Reshaping a minibinder against HhA

A tyrosine in the C-terminal tail of the bacterial protein HhA marked one edge of this binding site, offering both an aromatic ring and a hydroxyl. Beside it lay a hydrophobic patch, followed by a stretch of charged helical surface. The binder was a helical protein of 91 residues. All structures and binding outcomes here were computed, and none was measured.

Target sequence: MIHLFSAGIKMAKTKQEWLYQLRRCSSVNTLEKIIHKNRDSLLNSERESFNSAADHRLAELITGKLYDRIPKEIWKYVR

Starting binder: DSKSVVEDFRRDLSRLMLILIIKLMPVEEGGLSPKELEKEIEKQEKIAKRYVKRALQQSGDPEEIKELAKQADKNFKKIKKQLKELKKKKD

Folding the sequences together gives this model.
Amino acid sequence: MIHLFSAGIKMAKTKQEWLYQLRRCSSVNTLEKIIHKNRDSLLNSERESFNSAADHRLAELITGKLYDRIPKEIWKYVR
Amino acid sequence: DSKSVVEDFRRDLSRLMLILIIKLMPVEEGGLSPKELEKEIEKQEKIAKRYVKRALQQSGDPEEIKELAKQADKNFKKIKKQLKELKKKKD
């Protein structure tokens, strides 16, 4: 029995796991709603991973391209 | 808690700026026209006002929310000024 998973403990998602999930969004409006919907359920350890994935997906939606890595030039303005 | 409300609000405002910055980037062909950019700026300003109202309702620290809102207002004004100057220089 794999006991790491049997306790029902909520495991923090990585940025890539969040991004995979967020790629289901097809519009900026939908992404905004998902960001706000998930906000109260995030583990504190997940907040940066989620926010980074959300910023990544936002850039993909705006540019119309999927990226493995968003160009550094864009990140200058996000901090 | 009120710290997380402030950080969420700050991140929400950063995303509005990200939208505008990407749409202003000239790296590109097929960027938005000046009229389309003006409409986009107005849209993001309206969204920012909605974010301010929500953050003030949730926060026990309205002073930091108000300060971040003032900073966002200044940033929107700066972007509007930059767009105005770009329109002049494209002659």

The binder's first helix ran along the site, with Asp8, Arg11, Asp12 and Arg15 facing target charges and Leu18, Ile19, Ile21 and Ile22 covering the patch and tail. Each mutant was made from the working design, the best one up to that point, and compared with it. All substitutions were in the binder.

L18I changed a first-helix leucine that rested against target Leu58 and Val78. Predicted affinity rose, and this became the working design. The isoleucine kept those neighbors and also reached target Asp55 and Trp75, suggesting that branching nearer the backbone fitted this hollow better.

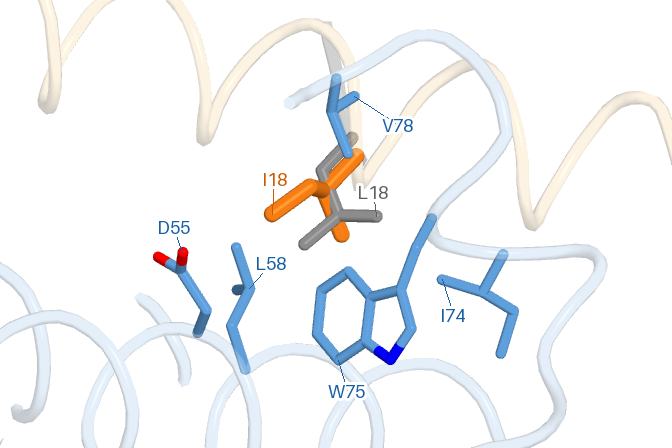
L18I beside target Asp55, Leu58, Trp75 and Val78, with the old side chain gray, the new one orange and target residues blue. Only one of the repeated predictions is pictured each time, with dashes for its possible hydrogen bonds; the description keeps to bonds found in a majority of the models.

R54W replaced a second-helix arginine that lay against target His36, near the similarly charged target Arg39. Predicted affinity was essentially unchanged, so the arginine stayed. The tryptophan only grazed Arg39, while binder Asp12 and Tyr51 picked up His36. Losses and gains may have cancelled at this edge.

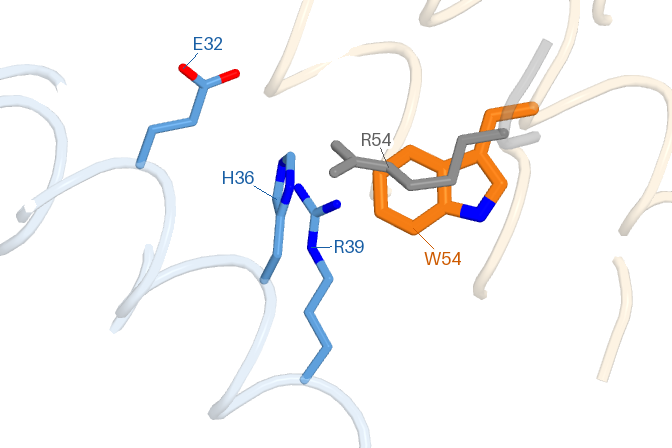
R54W with target Glu32, His36 and Arg39.

I19A trimmed a first-helix isoleucine that touched target Leu58 and Ile62. The mutant was predicted to bind far worse and was dropped. It had no reliable docked position; a lone methyl was probably too little to cover this hydrophobic surface.

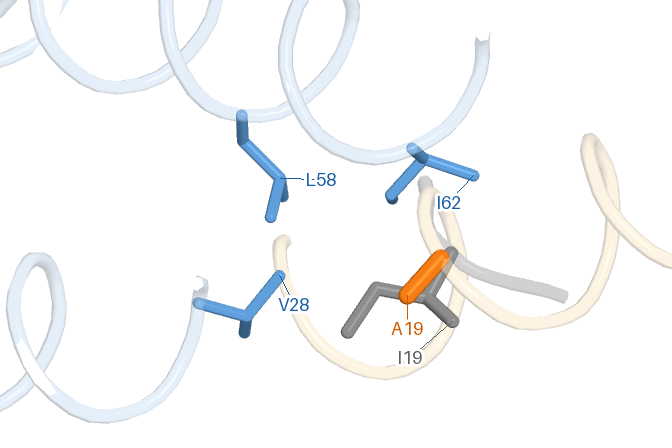
I19A with target Val28, Leu58 and Ile62.

I19T put threonine in place of the same isoleucine, next to target Leu58 and Ile62. Predicted affinity increased, and the substitution was kept. Thr19 touched only Ile62, but binder Ser14, Arg15 and Met17 gained packing against target Val78, Asp55 and Tyr77, respectively. Threonine is branched like isoleucine but shorter, so it may have let the helix settle while retaining bulk that alanine lacked.

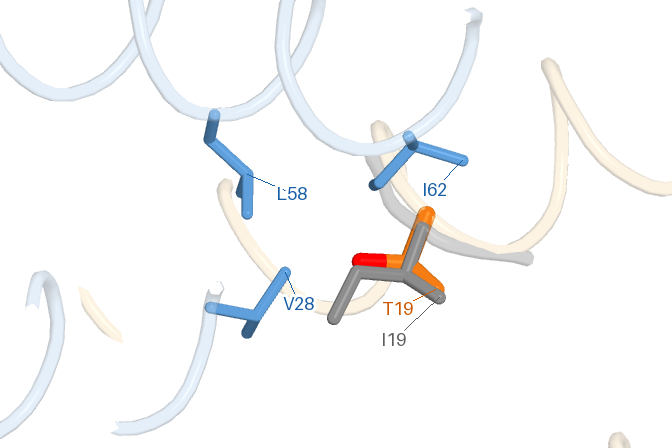
I19T with target Val28, Leu58 and Ile62.

N75K altered a third-helix asparagine that sat against target Tyr77. Predicted affinity fell sharply, and the asparagine was retained. The lysine found no lasting partner, binder Met17 and Lys78 lost Tyr77, and binder Ile21 lost target Ile74. A compact, neutral amide apparently supported the packing around the tail better than a long, charged chain.

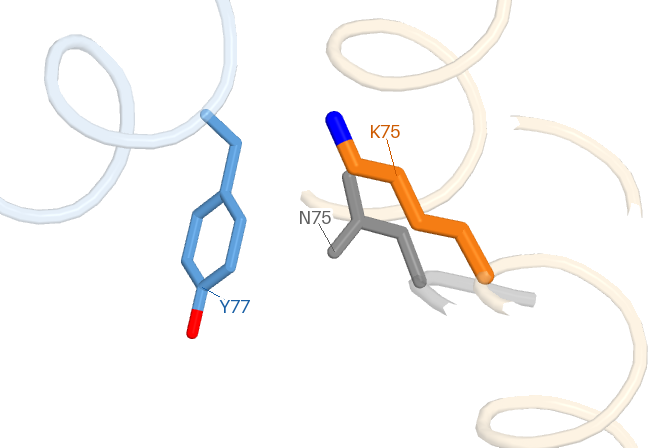
N75K with target Tyr77.

E7S shortened a first-helix glutamate that had no persistent target contact. This was predicted to be severely damaging and was discarded. The serine made no contact either. Binder Tyr51 and Arg54 gained hydrogen bonds, while binder Ile18 lost target Ala59 and binder Ile21 and Met25 lost target Ile74. The contacts at position 7 did not explain the drop, though serine's weaker helix preference may have contributed.

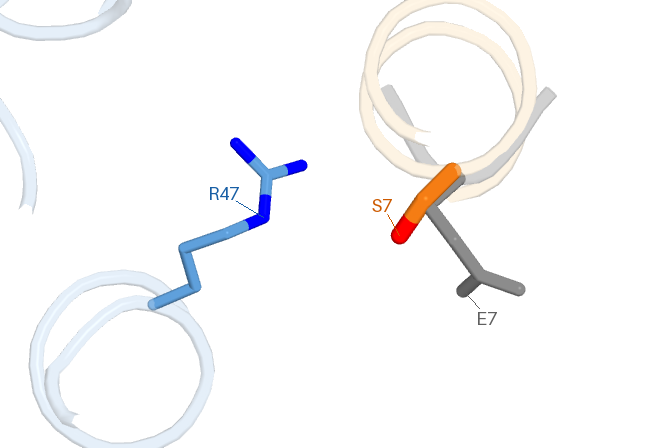
E7S with target Arg47.

I18Y introduced an aromatic ring where isoleucine nestled among target Asp55, Leu58, Ala59, Trp75 and Val78. Predicted affinity decreased steeply, so Ile18 stayed. No trustworthy binding arrangement emerged, most likely because a hollow that took leucine or isoleucine had no room for tyrosine.

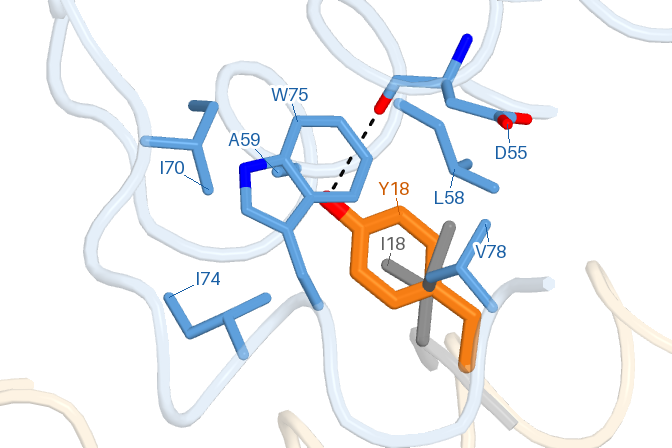
I18Y with target Asp55, Leu58, Ala59, Trp75 and Val78.

I21L and Q82K came together. Binder Ile21 had touched target Ile74 and Tyr77, and Gln82, in the third helix, had hydrogen-bonded to that tyrosine. The pair was predicted to bind worse and was set aside. The binder shifted, Leu21 traded Ile74 for target Val78, and Lys82 had no stable partner. The packing gained with I19T also disappeared, though either substitution could have been responsible.

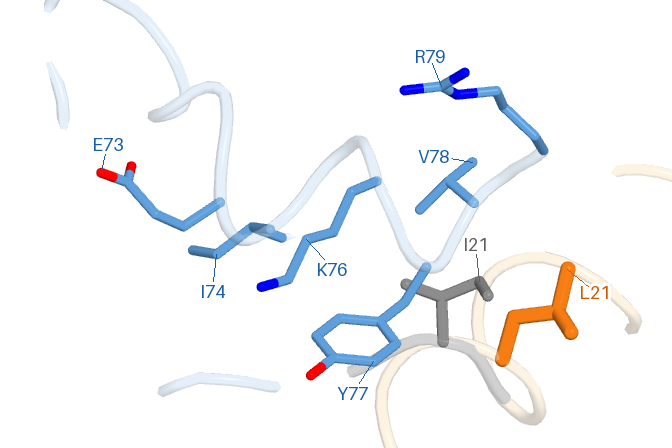
I21L with target Ile74, Tyr77 and Val78.

M17L and I21T changed two first-helix residues that both touched target Tyr77, with Ile21 also meeting target Ile74. The combination was predicted to be advantageous and became the working design. Leu17 moved to target Val78, Thr21 contacted target Ile74, Lys76 and Tyr77, and binder Leu24 joined in at Tyr77, although binder Gln82 lost its hydrogen bond. A small, partly polar side chain may have suited the tail, but neither substitution was tested alone.

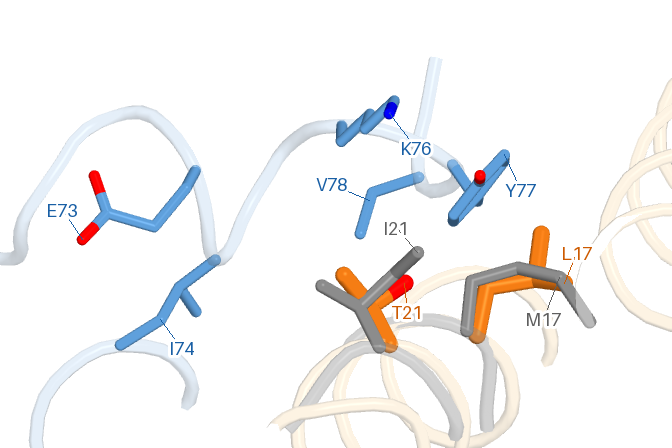
M17L and I21T with target Ile74, Lys76, Tyr77 and Val78.

S14N enlarged a first-helix serine that just brushed target Val78. Predicted affinity held about level, and the serine remained. The asparagine leaned on Val78 and hydrogen-bonded to the backbone of target Arg79, but binder Thr21 and Leu24 lost target Tyr77. The contacts seemed to have been redistributed without net benefit.

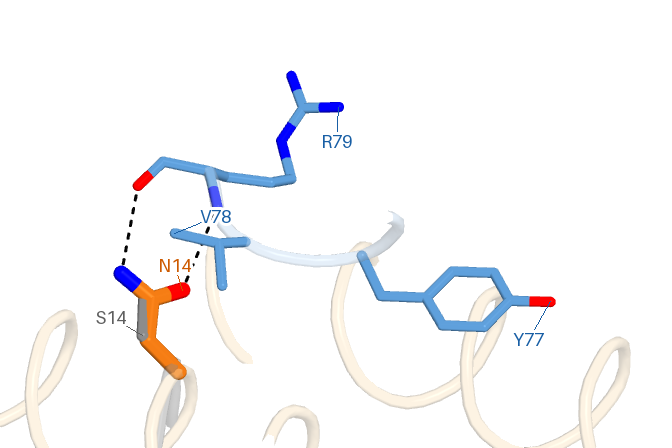
S14N with target Tyr77, Val78 and Arg79.

D73K reversed the charge of a third-helix aspartate with no regular target contact. It was predicted to be tolerated, without a gain, and was not adopted. The lysine also stayed clear of HhA, presumably too far away for its charge to matter.

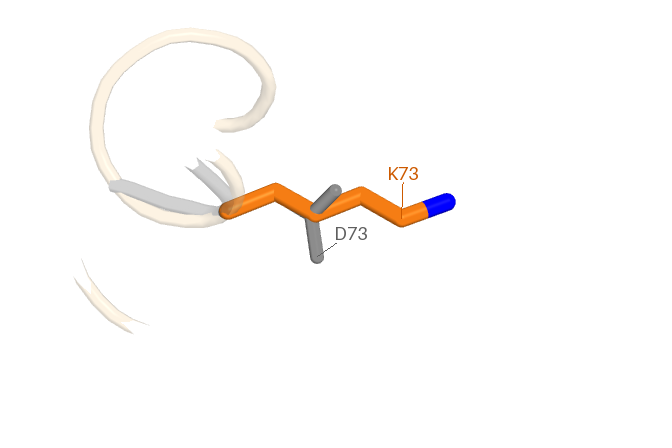
D73K, with no target residue near enough to draw.

E42K and E85A removed glutamates from the second and third helices, neither of which engaged the target. Predicted affinity hardly moved, and the working design stood. Both replacements were likewise outside the interface, which probably explained the indifference.

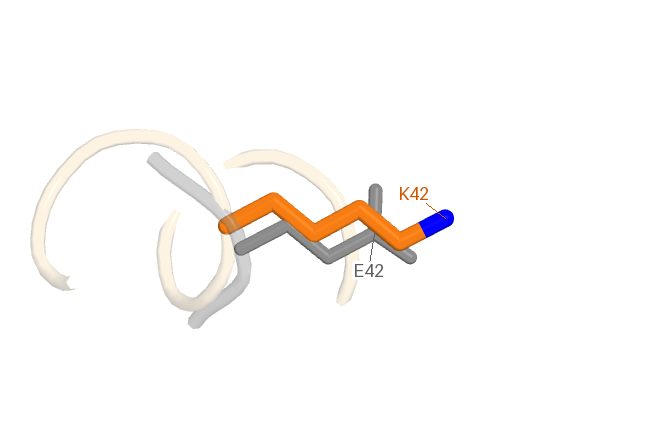
E42K, with no target residue close enough to show.

I22V and Q82D were paired next. Binder Ile22 covered target Ala59, Ile62, Thr63 and Ile74, while Gln82 only skimmed target Tyr77. Predicted affinity fell, and neither was kept. The shorter valine lost Ala59. Asp82 touched and hydrogen-bonded to Tyr77, but binder Asn75 lost that ring and binder Leu17 lost target Val78. This mutant alone could not apportion the blame.

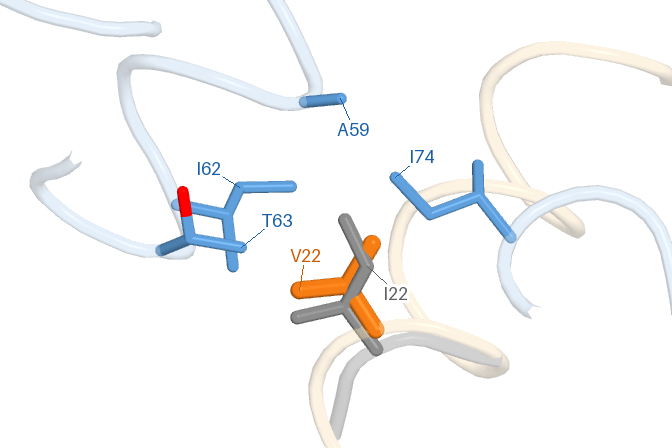
I22V with target Ala59, Ile62, Thr63 and Ile74.

R15N and E29L combined a first-helix change with one in a loop. Binder Arg15 had formed a salt bridge with target Asp55, hydrogen-bonded to the side chain and backbone of target Asn51, and lain along target Ile35 and Leu58; Glu29 had no steady partner. The mutant was predicted to bind much worse and was abandoned. It could not be placed confidently on the target. Asparagine lacks arginine's reach and charge, making R15N the likelier cause, although it was not isolated.

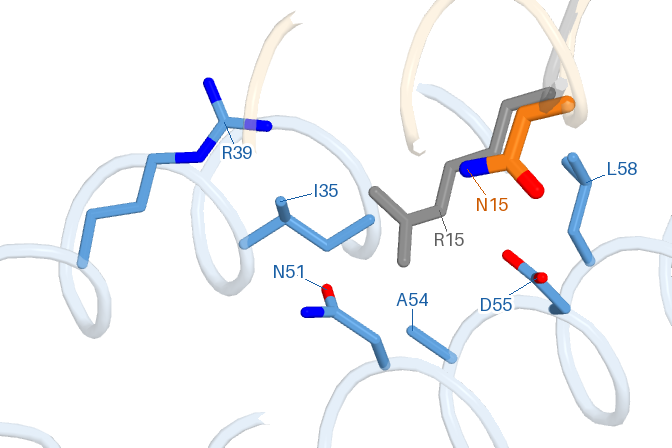
R15N laid onto the earlier design's pose, with target Ile35, Asn51, Asp55 and Leu58.

E29G and F76I changed that loop glutamate and a third-helix phenylalanine, neither in sustained contact with HhA. The pair was predicted to be roughly neutral and was not carried forward. The new residues made no lasting contacts either, so the glutamate at 29 appeared dispensable.

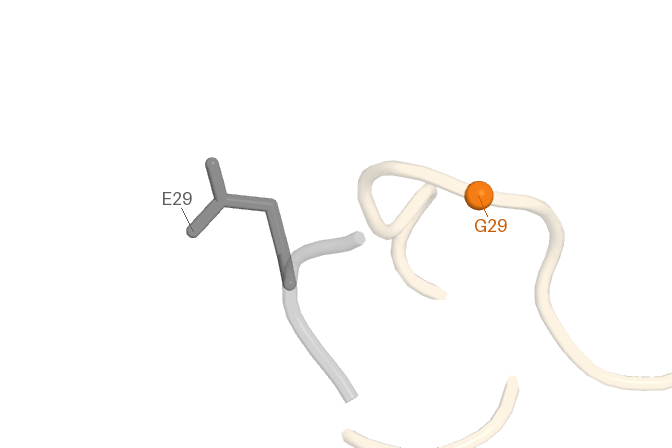
E29G, with the old binder laid onto the new pose and no target residue near enough to draw.

R15P replaced only the arginine that linked target Asn51, Asp55, Ile35 and Leu58. Predicted affinity plunged, and Arg15 was retained. Again no dependable complex was found. Proline removes the charge and hydrogen-bond donors, but it also disrupts helices, so both effects could have contributed.

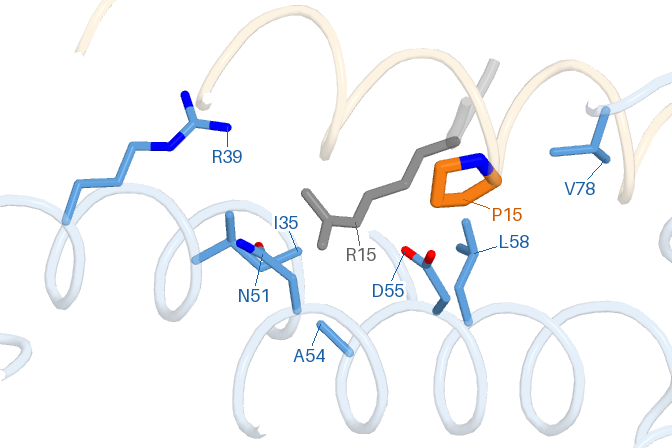
R15P laid onto the earlier design's pose, with target Ile35, Asn51, Asp55 and Leu58.

Q82D, now alone, changed the glutamine at the fringe of target Tyr77. It was predicted to be damaging and was left out. Asp82 again touched and hydrogen-bonded to the tyrosine, and binder Asn75 again lost it. The new bond apparently did not repay that loss. Q82D could therefore have accounted for the earlier decline with I22V, leaving the valine's effect unresolved.

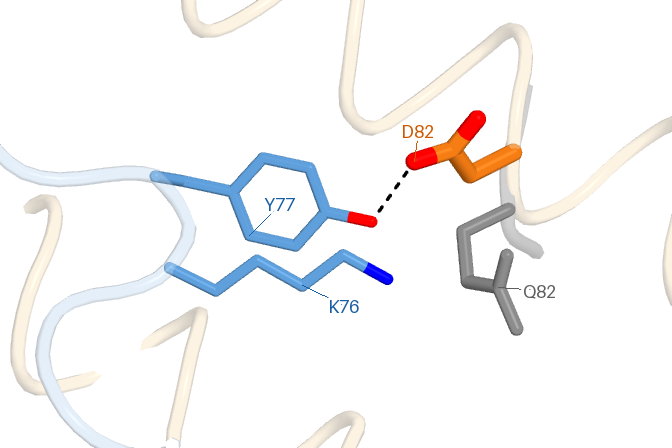
Q82D with target Lys76 and Tyr77.

The best design overall carried M17L, L18I, I19T and I21T. It was predicted to bind far better than the starting binder, with a confidently modelled interface.

Final binder: DSKSVVEDFRRDLSRLLITLTIKLMPVEEGGLSPKELEKEIEKQEKIAKRYVKRALQQSGDPEEIKELAKQADKNFKKIKKQLKELKKKKD

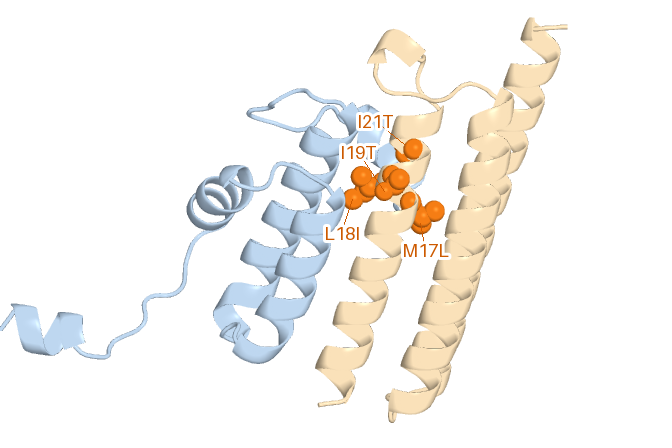
The final complex, with the target pale blue, the binder pale orange and side chains that differ from the start as orange spheres.

At the charged end of the site, the predictions favored keeping binder Arg15, whose tip met target Asn51 and Asp55 while its stem covered target Ile35 and Leu58. Binder Arg11 paired with target Glu48 and Asp55, and binder Asp8 and Asp12 with target Arg39, though these were never varied. Binder Glu7 was also worth keeping, for unclear reasons.

Over the hydrophobic patch, the predictions favored compact, branched binder side chains: isoleucine at 18 between target Leu58, Trp75 and Val78, threonine at 19 against target Ile62, and the original isoleucine at 22. Around the target's tail, they favored binder Leu17 and Thr21 as a pair, with Asn75 left against target Tyr77.

The binder changes to avoid, by these predictions, were tyrosine at 18, alanine at 19, serine at 7, loss of Arg15, lysine at 75 and aspartate at 82. Charge changes away from the interface brought no predicted gain, and neither did extra hydrogen bonds that came at the expense of packing around target Tyr77.